# Side-chain requirements of a minibinder against ribosomal protein bS6

The site on bS6, a protein of the bacterial small ribosomal subunit, poses a mixed chemical problem. Its strands expose nonpolar side chains among arginines and tyrosines, so a binder must cover a greasy surface while accommodating charges and hydrogen-bonding groups.

Target sequence: MNTTTPHRRLYETTVIINAALEDADIRATIDRFKEYIVSHGGEVLLFYELGKRRLAYPIKKRNNGYYVYAAYEAHPTALPLLERLFLLEENFLRHLTLQIDPTILAYRRQHPPQSGQLIPETVRAAQPISEEEFADEVEEEVADEGEAEEEEEV

Starting binder: GRRVIEIKGRVEPSQLANVLFYAFMYLAMVDPEADAELERLIARLREAQRRNESHDVDFRVEYEQ

Backbone model:
Amino acid sequence: MNTTTPHRRLYETTVIINAALEDADIRATIDRFKEYIVSHGGEVLLFYELGKRRLAYPIKKRNNGYYVYAAYEAHPTALPLLERLFLLEENFLRHLTLQIDPTILAYRRQHPPQSGQLIPETVRAAQPISEEEFADEVEEEVADEGEAEEEEEV
Amino acid sequence: GRRVIEIKGRVEPSQLANVLFYAFMYLAMVDPEADAELERLIARLREAQRRNESHDVDFRVEYEQ
């Protein structure tokens, strides 16, 4: 009678919330994010409120986003439904849902994404996932020095 | 200063989630043209993730700090 039932999977979703909202409305939107997951049978394992970040260009006429991260376990059939909810939420500027494994989950738990400085730190210092990923990401930092001249800086 | 995201090589299935997470964290920090390219990359890598397949990538974007 013993069988492996790998029907539930681990997922993570990162959302960018409209940060032009009042703080109470941002809070309500964060709470709705978690509620979407739980109401569709998701079990939330990690939940990180990463804070406000300046966007390089307006998304839906907004220059700032509030980033939130969730890792959760859910049945794969819930994912299309969750994705639909995330798309319909007017205060989610963008979102990304990924399937992950226990190694990634453990990494996220041990190294919570940082508010404010996450992007640079994650690029250069966070290499603990796998050797193949290290190889892929090292070159990003080398290329950074000589070429970025102009985007928006004036 | 100015920063560059450059992803080259084969991304193995075990790396896809982390690469995708990382690319997404940069998505809203680049100009709209680069952002559209990054969205297309994310879509391709998500499909590779669903299929548990490696994917060859050659992607480059510059952004502000």

All structures and binding effects described here are computed, and none has been measured. Each candidate carries the binder mutations in its heading and is compared with the parent sequence, the best design up to that point.

## 1. Glu6Val/Asp35Ile/Arg60Ala

Predicted affinity falls. Val6 gains backbone hydrogen bonds to target Glu121 and Val123, while strand position 60 stays clear of the interface. In helix 2, Ile35 still lies against target Tyr57 but loses aspartate's hydrogen bond to it and the salt bridge to target Arg94. These polar losses may outweigh the gain.

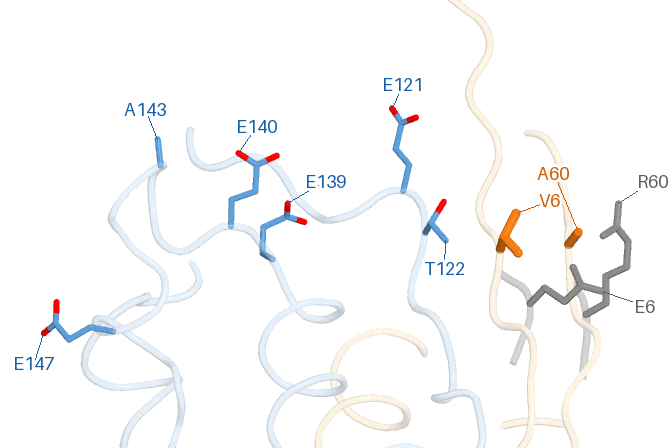
Glu6Val and Arg60Ala with target Glu121, Thr122 and Glu139; old side chains are gray, new ones orange and target residues blue. Each close-up shows one of several predicted models, with close polar atoms joined by dashes; a bond that most other predictions lack is treated as absent in the text.

## 2. Gln15Ile/Phe21Trp

This pair lowers predicted affinity and yields no reliable pose. Both positions lie in helix 1, where Gln15 has no lasting contact and Phe21 sits against target Tyr69, Arg108 and Pro113. The larger indole may not fit that space.

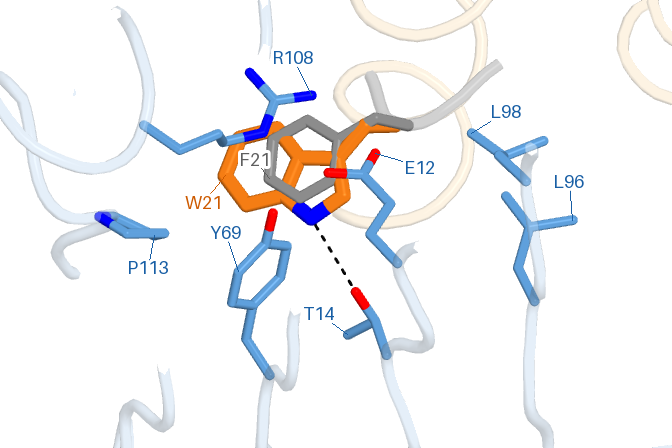
Phe21Trp with target Tyr69, Arg108 and Pro113.

## 3. Ser14Asn/Ala17Lys/Leu20Phe

Predicted affinity falls sharply, and the binder cannot be placed with confidence. In the parent's helix 1, Ser14 grazes target Ile104, Ala17 lies near target Ile100 and Arg108, and Leu20 rests on target Leu98. All the replacements are larger, suggesting crowding, and lysine could also repel the arginine.

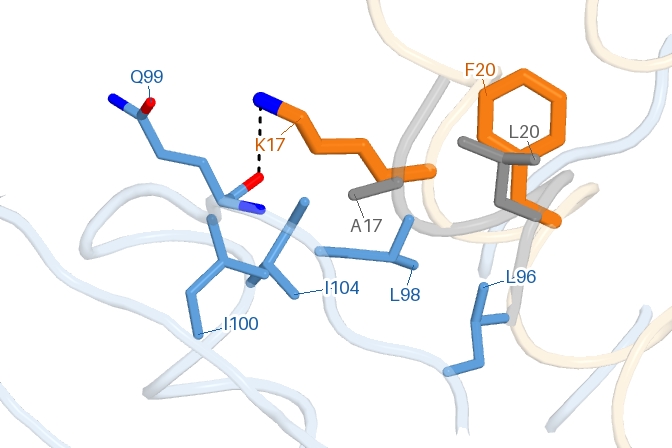
Ala17Lys and Leu20Phe with target Leu98, Ile100 and Ile104.

## 4. Arg10Gln/Leu20Phe/Asp31Gln

The fall in predicted affinity is large, with no dependable pose. Loop residues Arg10 and Asp31 contribute little, the latter just brushing target Tyr57. Suspicion therefore rests on Leu20Phe, shared with candidate 3, whose rigid ring may fit target Leu98 poorly.

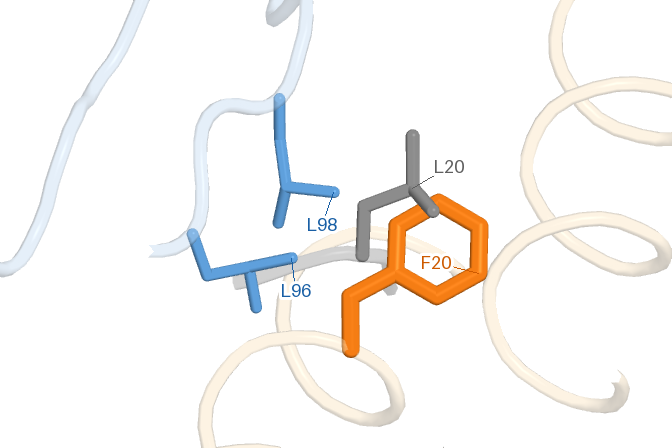
Leu20Phe with target Leu96 and Leu98.

## 5. Leu27Ile/Glu62Arg

Predicted affinity drops. Ile27, just past helix 1, leans on target Arg94 as leucine does, and strand position 62 remains uninvolved. The pose shifts, however, separating binder Tyr22 from target Val123 and binder Met25 from target Ile119. The mutated residues' own contacts do not explain this.

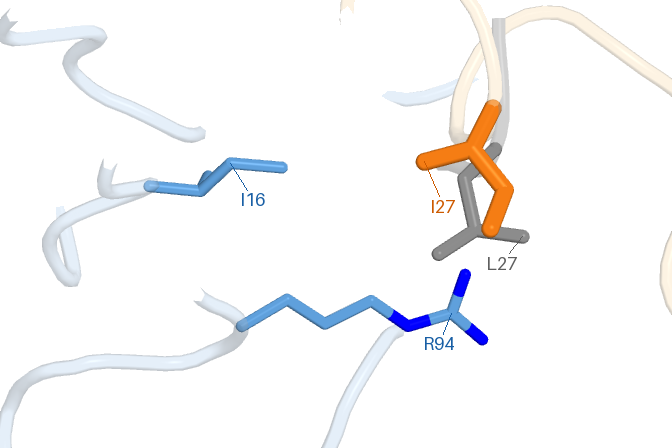
Leu27Ile with target Ile16 and Arg94.

## 6. Phe24Ile/Asp35Ser/Glu62Tyr

A steep fall in predicted affinity leaves the pose undetermined. The parent's Phe24, in helix 1, covers target Thr14, Ile16, Arg94, His95 and Leu96, a patch that isoleucine probably cannot span. Serine also removes the charge that pairs Asp35 with target Arg94, whereas Glu62 has no contact to lose.

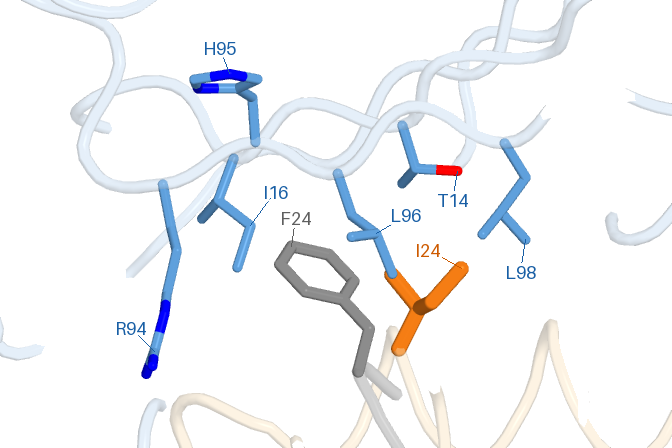
Phe24Ile with target Thr14, Ile16, Arg94 and Leu96.

## 7. Glu6Asp/Pro32Glu/Gln49His

Predicted affinity rises, and this candidate becomes the parent sequence. Asp6 skims target Thr122 and Val123. In helix 2, Glu32 keeps proline's contact with target Tyr57, and His49 keeps glutamine's hydrogen bond to the backbone of target Gln99. The pose shifts, but these largely unchanged contacts offer no clear explanation for the gain.

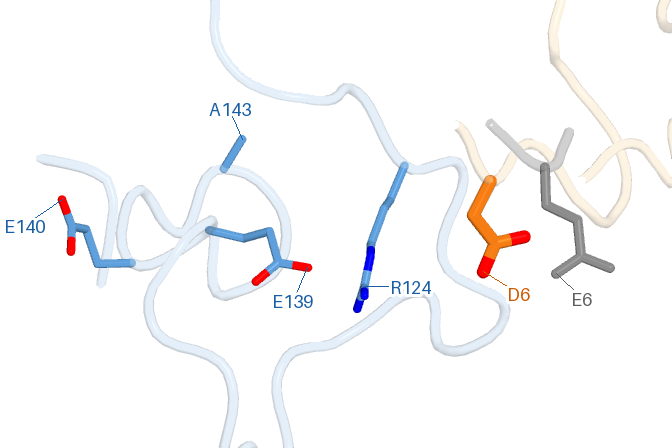
Glu6Asp with target Arg124, Glu139 and Glu140.

## 8. Ala17Pro/Met29Gln

Together these raise predicted affinity, and both are carried forward. Pro17 retains alanine's contact with target Ile104, and its backbone now hydrogen-bonds to target Arg108. In the loop, Met29 only grazes target Ala56, whereas the Gln29 amide hydrogen-bonds to target Tyr67 and the backbone of target Arg54. Either mutation could account for the rise.

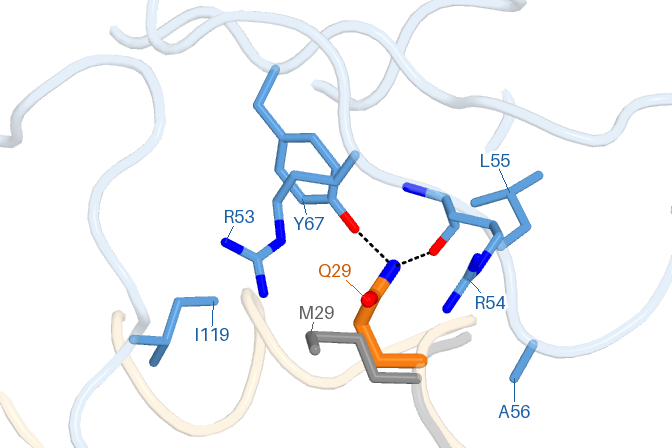
Met29Gln with target Arg54, Ala56 and Tyr67.

## 9. Leu20Arg/Tyr26Pro/Glu39Asp

Predicted affinity plunges, and no credible pose emerges. Arginine replaces the nonpolar partner of target Leu98 with a charge. Proline removes the ring resting on target Ile119 and may distort the end of helix 1. The shorter Asp39 may not reach target Arg94, with which Glu39 forms a salt bridge.

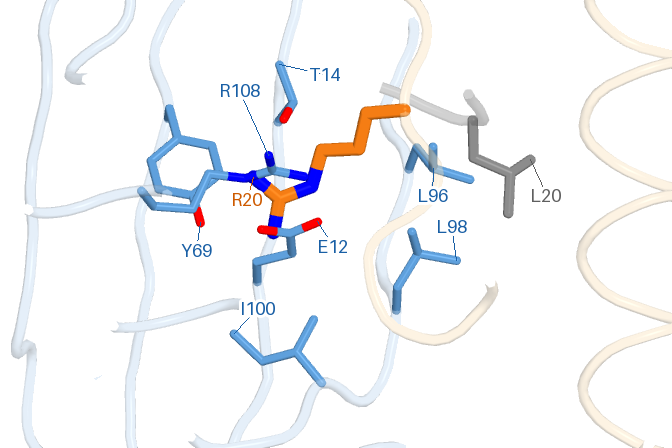
Leu20Arg, laid onto the parent's pose, with target Leu96, Leu98 and Arg108.

## 10. Phe21Glu/Phe24Tyr

The pair brings a large fall in predicted affinity and an uncertain pose. Glutamate gives up the aromatic contact with target Tyr69 and Pro113, which the nearby target Arg108 apparently cannot offset. Tyrosine may bury an unpaired hydroxyl near target Ile16 and Leu96.

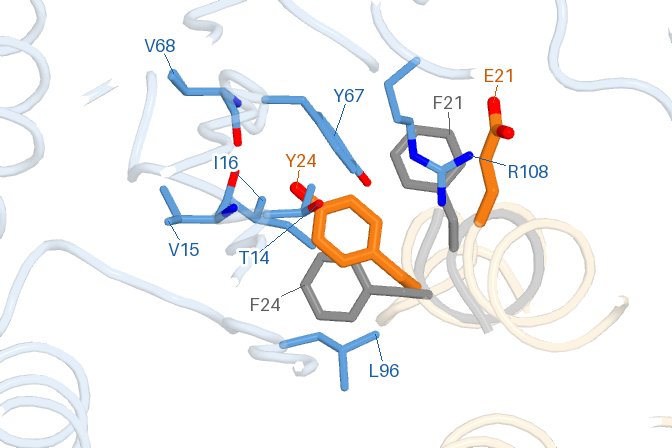
Phe24Tyr and Phe21Glu, laid onto the parent's pose, with target Thr14, Ile16, Leu96 and Arg108.

## 11. Asp6Glu/Ala28Glu/Gln29Pro

Predicted affinity falls markedly. Glu28 gains a salt bridge to target Arg53 but loses alanine's fit against target Leu55, and Pro29 lacks glutamine's hydrogen bonds. Glu6 loses only faint contacts. The pose shifts and binder Pro17 releases target Arg108, so the new charge pair seems insufficient compensation.

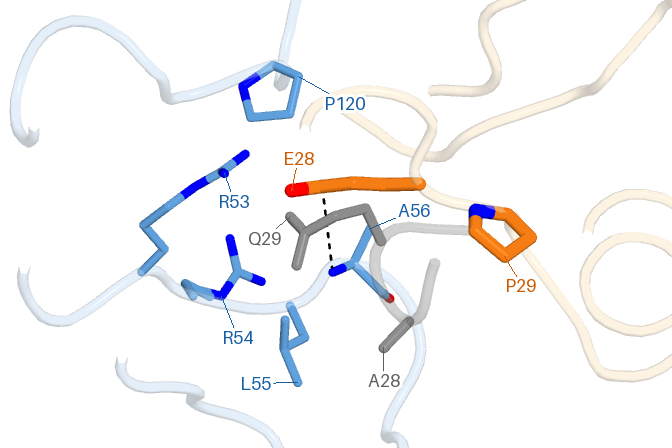
Ala28Glu and Gln29Pro with target Arg53, Arg54, Leu55 and Ala56, the parent laid onto the new pose.

## 12. Leu27Met/Asp35Ile

Here predicted affinity drops steeply. Met27 rests on target Arg94, but the backbone hydrogen bond from this position to target Tyr67 disappears. As in candidate 1, Ile35 forfeits the polar bonds to target Tyr57 and Arg94, suggesting that the carboxylate matters. Helix 1 also loses contacts as the pose shifts.

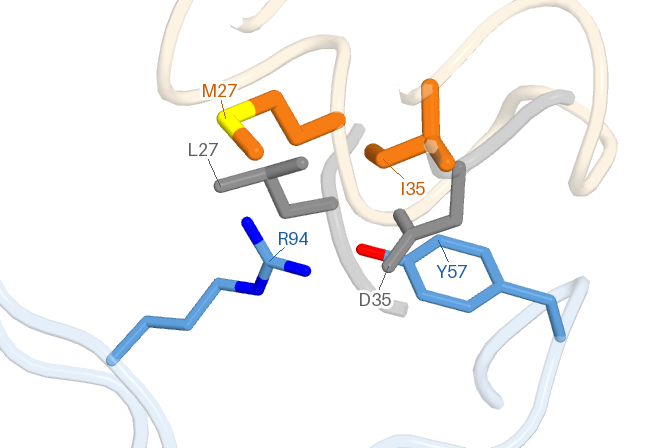
Leu27Met and Asp35Ile with target Tyr57 and Arg94.

## 13. Leu20Asn/Tyr26Gln

Predicted affinity falls by a wide margin. Asn20 and Gln26 still touch target Leu98 and Ile119, respectively, but put polar amides against nonpolar surfaces. The binder shifts, gaining contacts along helix 2 while helix 1 loses others with target Leu50, Tyr107 and Arg108.

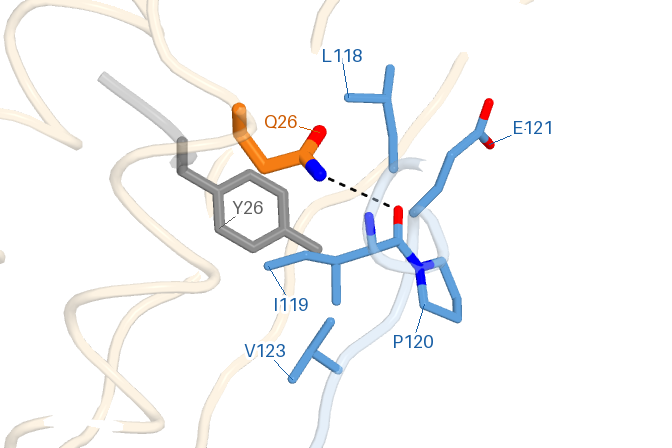
Tyr26Gln with target Leu118, Ile119 and Pro120.

## 14. Asp6Glu/Ala36Arg/Arg46Lys

Predicted affinity is essentially unchanged, and the parent sequence stays. Position 6 remains marginal, and position 36 makes no lasting contact. In helix 2, Lys46 keeps arginine's contact with target Leu96 but drops its hydrogen bond to the backbone of target Thr97, which appears dispensable.

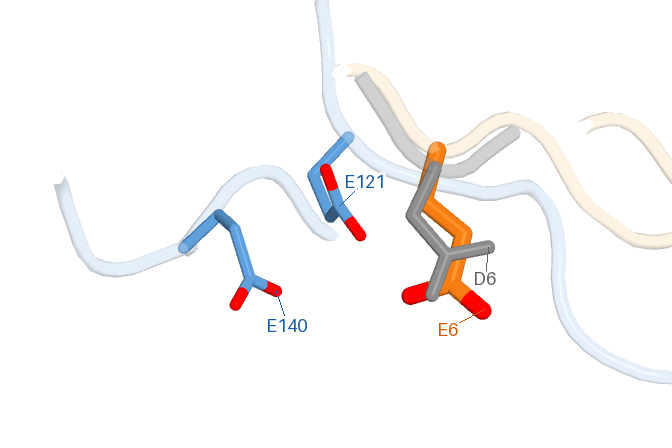
Asp6Glu with target Glu121 and Glu140, the parent laid onto the new pose.

## 15. Arg10Ile/Phe24Leu/Glu32Gly

These mutations cut predicted affinity sharply and give no trustworthy pose. Arg10 lies outside the interface, but leucine probably underfills the patch covered by Phe24. Glycine removes the side chain that meets target Tyr57 and may loosen helix 2.

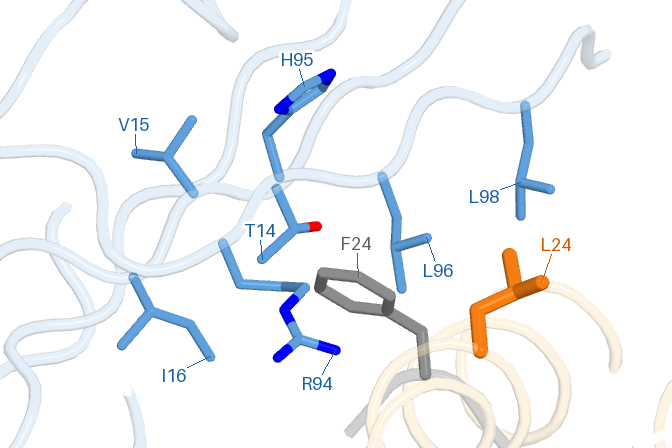
Phe24Leu with target Thr14, Ile16, Arg94 and Leu96.

## 16. Asp6Glu/Tyr26Gln/Arg46Lys

Predicted affinity rises, and all three mutations are kept. Glu6 brushes target Val123, Lys46 stays on target Leu96, and Gln26 leaves target Ile119 as the pose shifts. These contacts do not explain the gain. Comparison with candidate 14 hints that Tyr26Gln helps, which would make Leu20Asn the likelier liability in candidate 13.

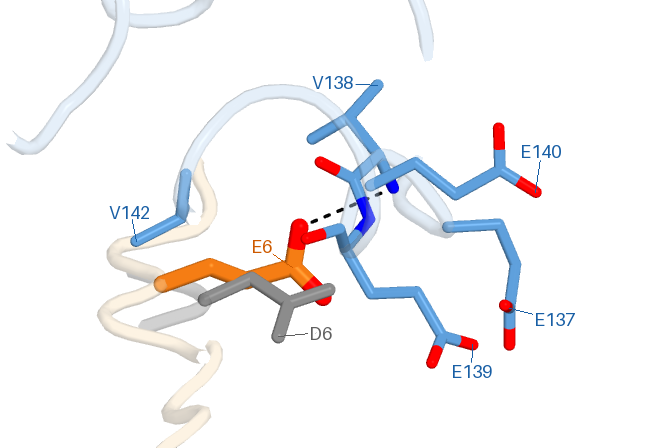
Asp6Glu with target Glu137, Glu139 and Glu140, the parent laid onto the new pose.

## The final design

Candidate 16 is the best overall, with a confidently modelled interface and predicted affinity far above the starting binder's. Its net mutations are Ala17Pro/Tyr26Gln/Met29Gln/Pro32Glu/Arg46Lys/Gln49His.

Final binder: GRRVIEIKGRVEPSQLPNVLFYAFMQLAQVDEEADAELERLIARLKEAHRRNESHDVDFRVEYEQ

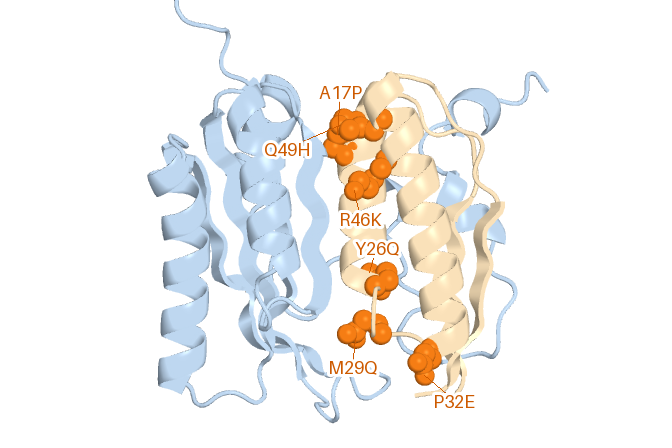
The final complex, with the target pale blue, the binder pale orange and side chains that differ from the start as orange spheres.

## What the target asks of a binder

The predictions favor a closely fitted nonpolar face on helix 1: Leu20 against target Leu98, Phe21 against target Tyr69 and Pro113, Phe24 across target Thr14, Ile16 and Leu96, and Met25 against target Leu50 and Tyr67. Pro17 suits the edge by target Ile104 and Arg108.

In the following loop, they favor Leu27, a small Ala28 beside target Leu55, and a hydrogen-bonding Gln29. Helix 2 supplies the carboxylates of Asp35 and Glu39 to target Arg94, with Lys46 and His49 lying along target Leu96 to Gln99. Position 26 need not be aromatic.

Because mutations always come in groups, individual preferences remain inferences. Still, the predictions argue against resizing or adding polarity to residues 20, 21 and 24, removing the charge at 35, or trading the loop's fit and hydrogen bonds for a new salt bridge.